Binder mutations against a MORN repeat variant protein

The target is a MORN repeat variant protein from Salipaludibacillus aurantiacus, or possibly one domain of it.

Target sequence: MVKYNVVKIEYHDKNGKKIKFDCQDVELFDNTPEYTGYWSAERVTYKDFRLTEKNRSQFIFYTDQHIRLEGRGAVQSNGQNGYSIIGEGELVRK

Starting design, a helical minibinder of 92 residues: SAAEEEEERRAVREGEELIAYVERRGVENMDEDEAAQKLSSLFQIYRRLEAGPHAGSPEIRRLIARIARVMKELLERLKRLWAERERAEAAQ

Predicted starting complex, target first:
């Protein structure tokens, strides 16, 4: 399992508009090479996630180590403290 | 430390209870929100056990393997639900 600190997230909405926002205290976990092929970004706070984000979207994660990671994921509410973005398969380094 | 051992015991108990719940519930009966929440909860327990003082012991390694298996089942359920939603949306 590899952990990254995420400073910015980017995706395209259903209309193809690029959405890009800054992150604080977001952790990206890449489990793909070890146990499940599961990855997750945790504690994401972004108020404008919409129903279309429940369908999977391509997300680009910008880390504090200047690494870009791309993966297809779905947004899930985690109660009071924001969202998770979760997916399966490989997070691709760009 | 004694605090680390207490936290490890708590993680073991929580992991066993959550595994038992998922096995009783059956992943096929979960919707997307439940499957994702249980997957996230199991993942956090996995992290606590990997960081614990006995992470290398056979007992903890066996529990981690059980957690990973249940996480895989939950992820496969999510993949099916995601595929169903995408097909339904494409047909509209």
């Amino acid at each position: 399992m590899v952990k990254y600190n995420v400073v910015k997230i980017e995706y395209h909405d259903k209309n193809g508009k690029k959405i890009k926002f800054d992150c604080q205290d977001v952790e990206l976990f890449d489990n793909t090479p070890e146990y499940t092929g599961y990855w997750s970004a945790e504690r994401v706070t972004y108020k404008d996630f919409r129903l279309t984000e429940k369908n999977r979207s391509q997300f680009i994660f910008y880390t504090d180590q200047h690494i870009r990671l791309e993966g297809r994921g779905a947004v899930q509410s985690n109660g009071q403290n924001g969202y998770s973005i979760i997916g399966e398969g490989e997070l691709v380094r760009k | 430390s004694a605090a680390e051992e207490e936290e490890e015991r708590r993680a073991v108990r929580e992991g066993e209870e959550l595994i038992a719940y998922v096995e009783r519930r059956g992943v096929e009966n979960m919707d997307e929100d439940e499957a994702a929440q249980k997957l996230s909860s199991l993942f956090q327990i996995y992290r606590r056990l990997e960081a614990g003082p006995h992470a290398g012991s056979p007992e903890i390694r066996r529990l981690i393997a059980r957690i990973a298996r249940v996480m895989k089942e939950l992820l496969e359920r999510l993949k099916r639900l995601w595929a169903e939603r995408e097909r339904a949306e494409a047909a509209q």

The site spans target strands, carrying F29, K54, R56, A74, Q76 and I86, and loops, carrying M1, E34, Y38 and E88. The binder meets it with helices 2 and 3. Every structure and binding effect here comes from computation, not measurement. All mutations are in the binder, and each variant is compared with the parent sequence, the best design up to that point.

1. What does F43L+L75D do? Binder F43, in helix 2, lies against target M1, F29 and Y38, and L75, in helix 3, also touches Y38. Prediction: The variant ranks far worse, and no reliable binding mode emerges. Shrinking one hydrophobic side chain and charging another probably leaves target Y38 poorly covered.

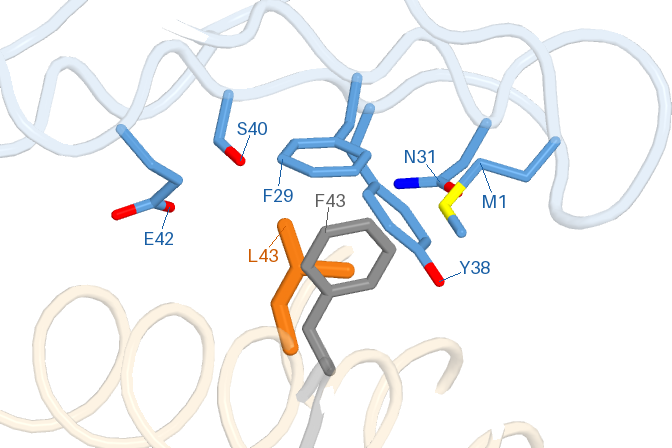
F43L beside target M1, F29 and Y38, with the old side chain in gray, the new one in orange and target residues in blue, as in all close-ups. Throughout, dashed lines are the polar contacts of just the one model drawn; the text follows the consensus of the predictions, so the two can differ.

2. How does F43Y+I64E fare? Binder F43 contacts target M1, F29 and Y38, while I64, in helix 3, has no lasting contact with the target. Prediction: It underperforms badly in silico and cannot be placed with confidence. The added hydroxyl may not suit this nonpolar patch, or glutamate may disturb the binder's own packing.

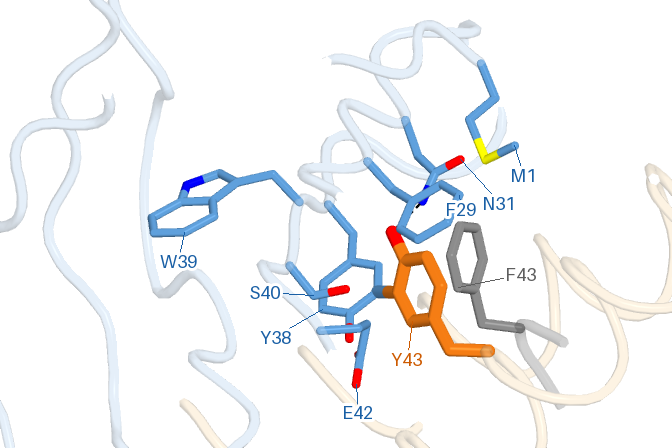
F43Y near target M1, F29 and Y38.

3. What is the effect of I64V+A68K+R85K+E89L, all in helix 3? Binder A68 grazes target Y35 and T36, R85 rests on target K54, and neither I64 nor E89 makes steady contact. Prediction: The set is very harmful, leaving the complex uncertain. A long, charged lysine at 68 might crowd the target loop, but the cause is not isolated.

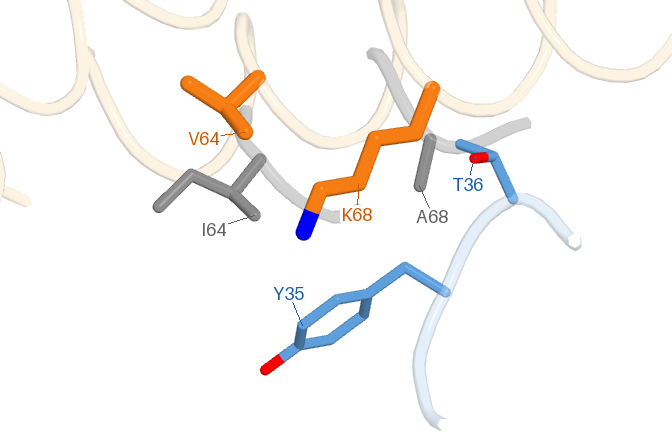
A68K and I64V with target Y35 and T36.

4. What about L39I+L75Y? Both binder leucines, one in helix 2 and one in helix 3, touch target Y38. Prediction: The pair is harmless, ranking about level with the parent sequence, which is kept. Both new residues still contact target Y38, and Y75 also touches G37 and hydrogen-bonds to the G89 backbone. The binder shifts, gaining a salt bridge to target R56 but losing contacts with Q76, so gains and losses may cancel.

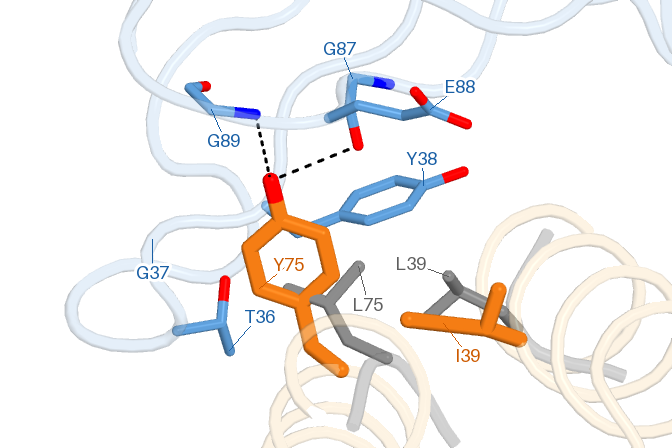
L75Y and L39I around target G37, Y38 and G89.

5. How does I64D+W82I compare? Binder I64 has no regular target partner, while W82, in helix 3, spreads over target R56, A74, I86 and E88. Prediction: The variant is expected to weaken binding greatly, and it has no dependable placement. Isoleucine probably cannot cover the surface that the broad indole ring does, and aspartate may also destabilize the helix.

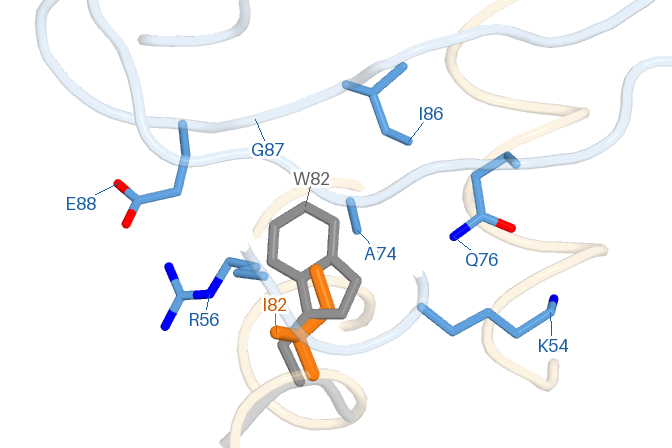
W82I among target R56, A74, I86 and E88, with the variant laid onto the earlier design's pose.

6. What follows from L39Q+E50A+A68Y+E89L? Binder L39 touches target Y38, A68 brushes target Y35 and T36, and E50 and E89 have no steady partners. Prediction: It ranks far below the parent sequence, with no trustworthy model of the complex. Lost hydrophobic contact at 39 and added bulk at 68 are both plausible causes.

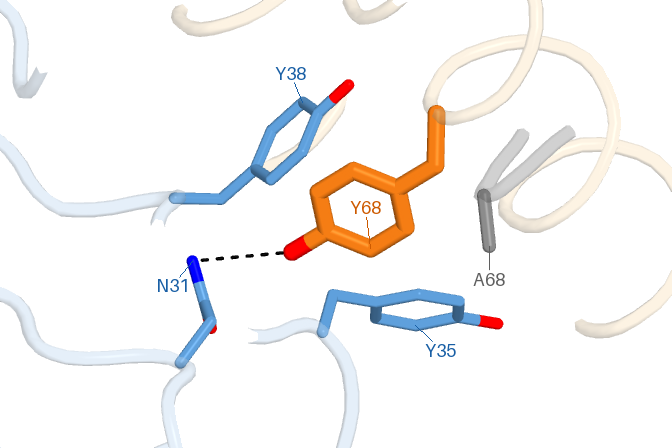
A68Y near target N31, Y35 and Y38.

7. What does L39A+Y46F+I64V+A68M do? Binder L39 meets target Y38, and Y46, in helix 2, touches target M1 and hydrogen-bonds to E34. Binder A68 skims target Y35 and T36, while I64 makes no regular contact. Prediction: The combination underperforms by a wide margin in silico, and its position is unresolved. It trims the side chain next to target Y38 and removes a hydrogen-bonding hydroxyl, though any of the mutations could be responsible.

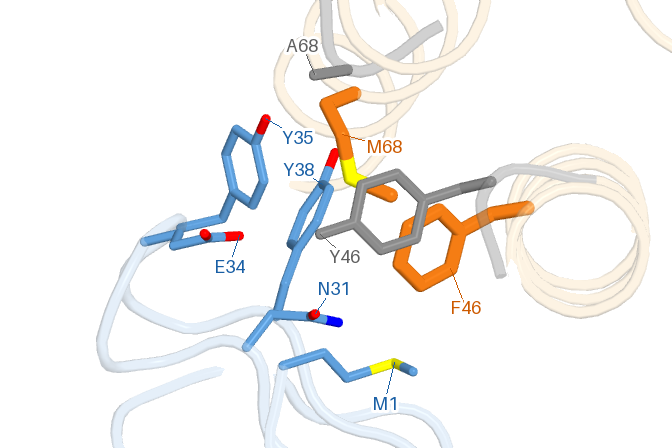
A68M and Y46F with target M1, E34, Y35 and Y38.

8. How does D33Y+F43P+L75F+E86R fare? Binder D33 forms a salt bridge with target K54, and E86 does so with target R56 and R72. Binder F43 contacts target M1, F29 and Y38, and L75 shares Y38. Prediction: These mutations are severely harmful, and no convincing complex forms. Proline likely disrupts helix 2, and both acids that paired with the target's basic residues are gone.

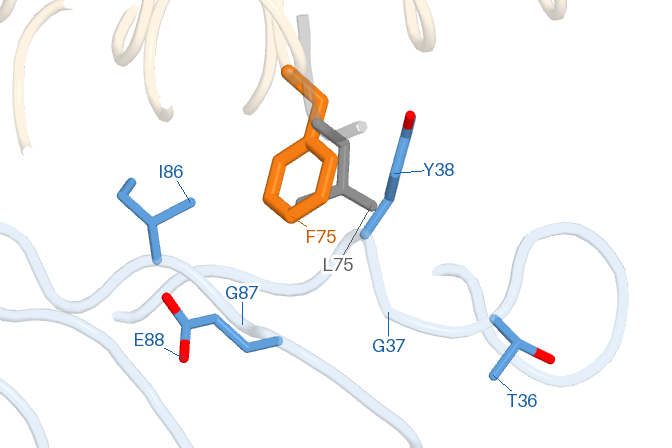
L75F near target Y38, I86 and G87.

9. What is the effect of D33E+A36Q, in helix 2? Binder D33 pairs with target K54, and A36 sits against target Q76. Prediction: The variant ranks much worse and yields no credible arrangement. The charge is preserved but both side chains grow, which suggests that there is little spare room here.

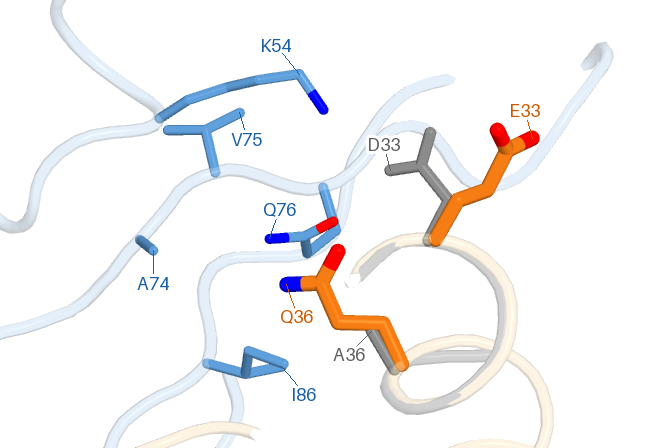
A36Q and D33E near target K54 and Q76, with the variant laid onto the earlier design's pose.

10. What about F43K+L75I? Binder F43 lies on target M1, F29 and Y38, and L75 lies on Y38. Prediction: A large weakening of binding is expected, and the binder's placement is uncertain. Lysine probably brings a poorly tolerated charge into a hydrophobic patch, although the branched isoleucine may contribute.

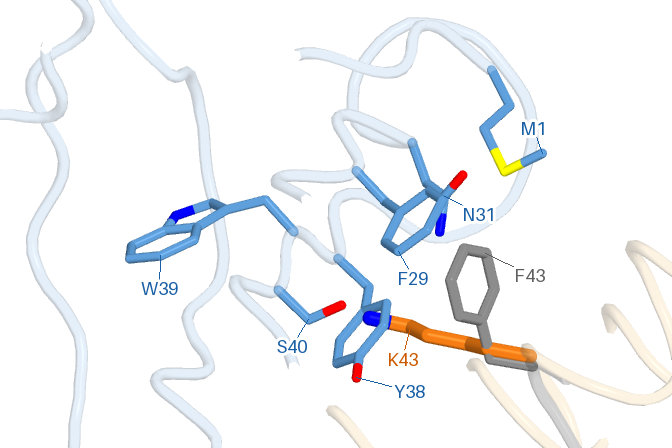
F43K beside target M1, F29 and Y38, with the variant laid onto the earlier design's pose.

11. How does L39R+F43H+E50S+L75E compare? Binder L39, F43 and L75 all touch target Y38, F43 also reaches M1 and F29, and binder E50 has no steady partner. Prediction: It underperforms in silico. In a shifted pose, binder R39 bonds with target S40 and E42, H43 touches F29 and E42, and E75 touches Y38 and I86. Salt bridges to target K54 and R72 disappear. The new polar contacts apparently do not make up for these and for the thinner hydrophobic cover on Y38.

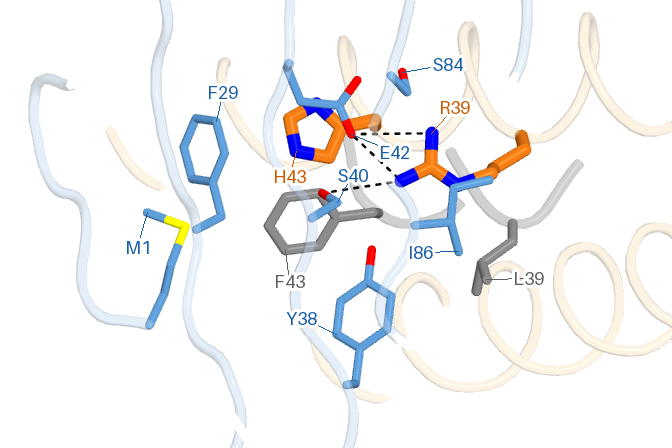
F43H and L39R with target F29, Y38, S40 and E42.

12. What does L75H+E86D do? Binder L75 touches target Y38, and E86 forms salt bridges with target R56 and R72. Prediction: The variant ranks far better and becomes the parent sequence. Binder H75 keeps the Y38 contact and adds hydrogen bonds to target Y35 and the G87 backbone. Binder D86 retains the R56 bridge, though it lies near the like-charged target E88. Histidine's mix of ring packing and hydrogen bonding may explain the gain, but neither mutation is tested alone.

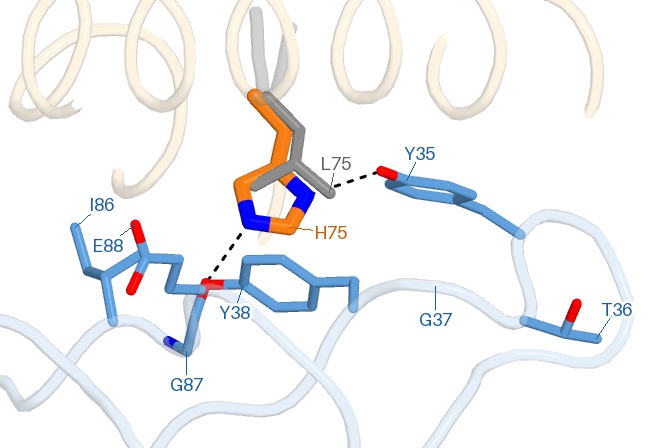
L75H among target Y35, Y38 and G87.

13. What follows from Y21E+S40L? Neither binder Y21, in helix 1, nor S40, in helix 2, makes steady contact with the target. Prediction: The pair is helpful, and both mutations are carried forward. Binder L40 now lies against target Q76, S84 and I86, and binder L78 also meets I86. Because binder E21 still has no target partner, the added hydrophobic coverage of the strands is the likelier explanation.

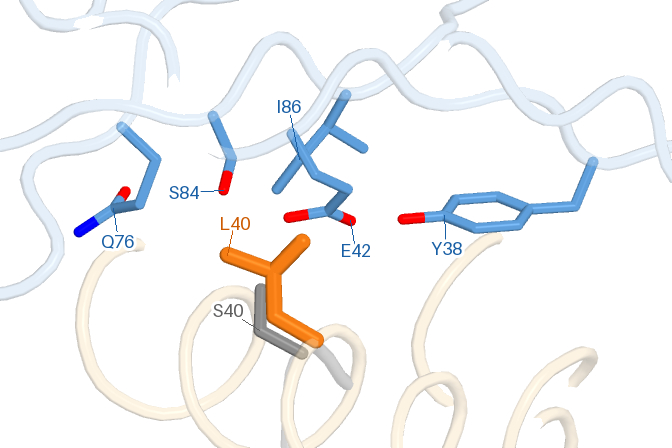
S40L beside target Q76, S84 and I86.

14. How does L39W+H75K fare? In the current parent sequence, L39 and H75 both touch target Y38, and H75 hydrogen-bonds to the target's G87 backbone. Prediction: The ranking is essentially unchanged, so the parent sequence stays. Binder W39 spans target Y38 and I86, while K75 bonds to the backbones of G37 and G87. Losing the histidine's contact with Y38, and that of binder L78 with I86, may offset these gains.

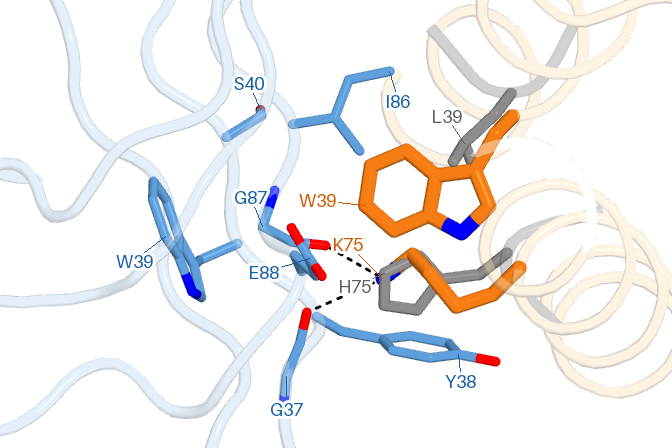
H75K and L39W around target G37, Y38, I86 and G87.

15. What is the effect of Y46E+R47K+R61H+L78S? Binder Y46 now hydrogen-bonds to target N31 and touches Y35, while R47 contacts target M1 and F29 and pairs with E42. Binder L78 meets target I86, and R61 has no steady partner. Prediction: The variant underperforms heavily in silico, with no reliable bound structure. Stripping nonpolar surface from two separate parts of the interface is a plausible cause.

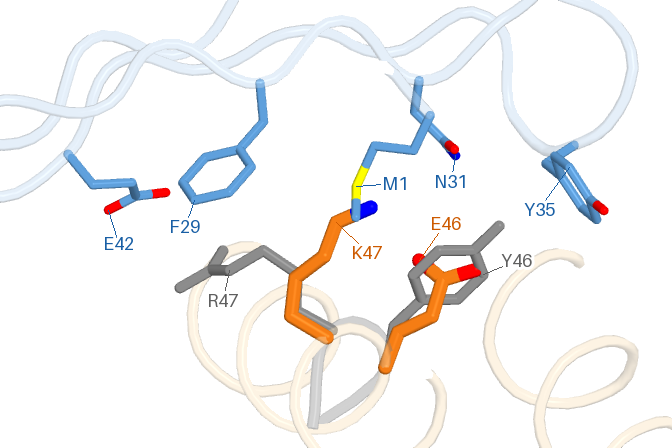
Y46E and R47K near target M1, F29, N31 and E42, with the variant laid onto the earlier design's pose.

16. What about A36F+H75K? Binder A36 sits against target Q76, and H75 contacts target Y38 and the G87 backbone. Prediction: It ranks far worse. Binder F36 reaches target A74, V75, Q76, S84 and I86, and K75 bonds to the G37 and G87 backbones. However, binder L40 loses target Q76 and L78 loses I86. Since H75K is tolerated in variant 14, the likelier culprit is the bulky ring displacing its neighbours, despite its added contacts.

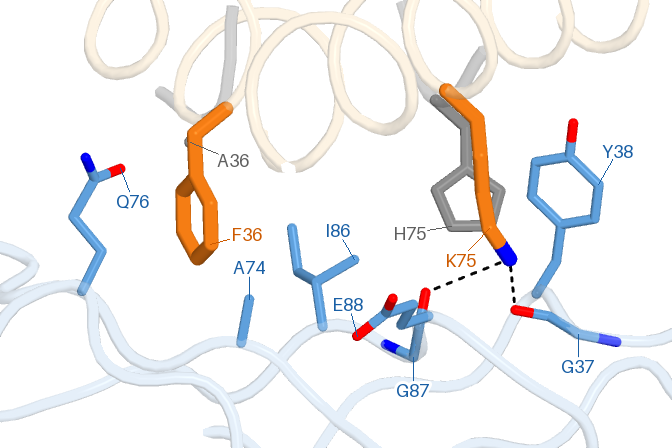
H75K and A36F with target G37, Q76, I86 and G87.

17. How does L39W+Y46M+K72A+H75K compare? Binder L39 and H75 touch target Y38, H75 also bonds to the G87 backbone, Y46 contacts N31 and Y35, and binder K72 has no steady partner. Prediction: It outperforms the parent sequence in silico and replaces it. Binder W39 and K75 make the same contacts as in variant 14, M46 lies against target M1 and Y38, and A72 grazes Y38. Only Y46M+K72A separates this from that neutral variant, so one or both likely supply the gain, perhaps by fitting nonpolar surface more closely around Y38.

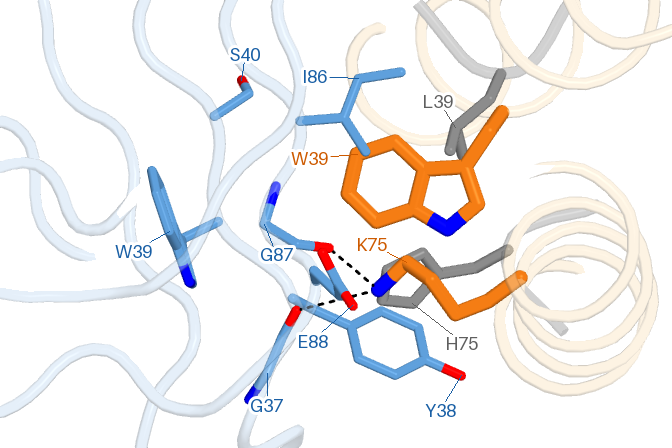
H75K and L39W beside target G37, Y38, I86 and G87.

Variant 17 is the best overall, ranking far above the start with a confidently modelled interface. It carries Y21E+L39W+S40L+Y46M+K72A+L75K+E86D.

Final sequence: SAAEEEEERRAVREGEELIAEVERRGVENMDEDEAAQKWLSLFQIMRRLEAGPHAGSPEIRRLIARIARVMAELKERLKRLWAERDRAEAAQ

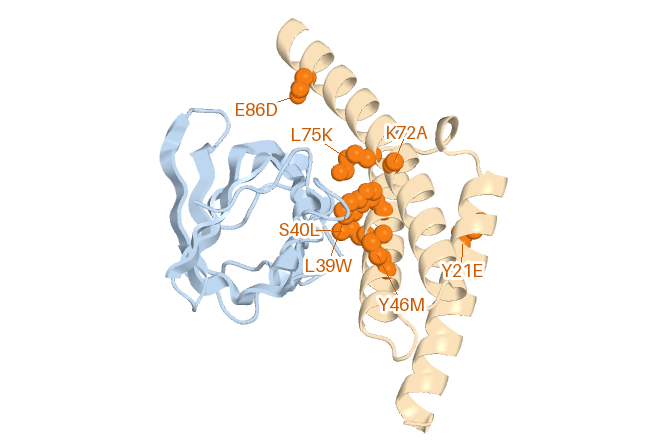
The whole final complex, with the target in pale blue, the binder in pale orange and side chains that differ from the start as orange spheres.

What does this target want from a binder? The predictions favor hydrophobic cover over target M1, F29 and Y38, supplied by binder F43, W39, M46 and M71. They also favor leucine at binder position 40, against target Q76, S84 and I86, and retain the broad ring of W82 over target R56, A74 and E88. At binder position 75, the better designs use histidine or lysine, which hydrogen-bond to the target backbone at G87. Acidic side chains at binder 33 and 86 pair with target K54 and R56.

The predictions argue against replacing binder F43, enlarging A36 or A68, shrinking W82, or putting a small or polar residue at 39. Every variant with such a change ranks worse, but each also carries other mutations, so these cautions are inferences.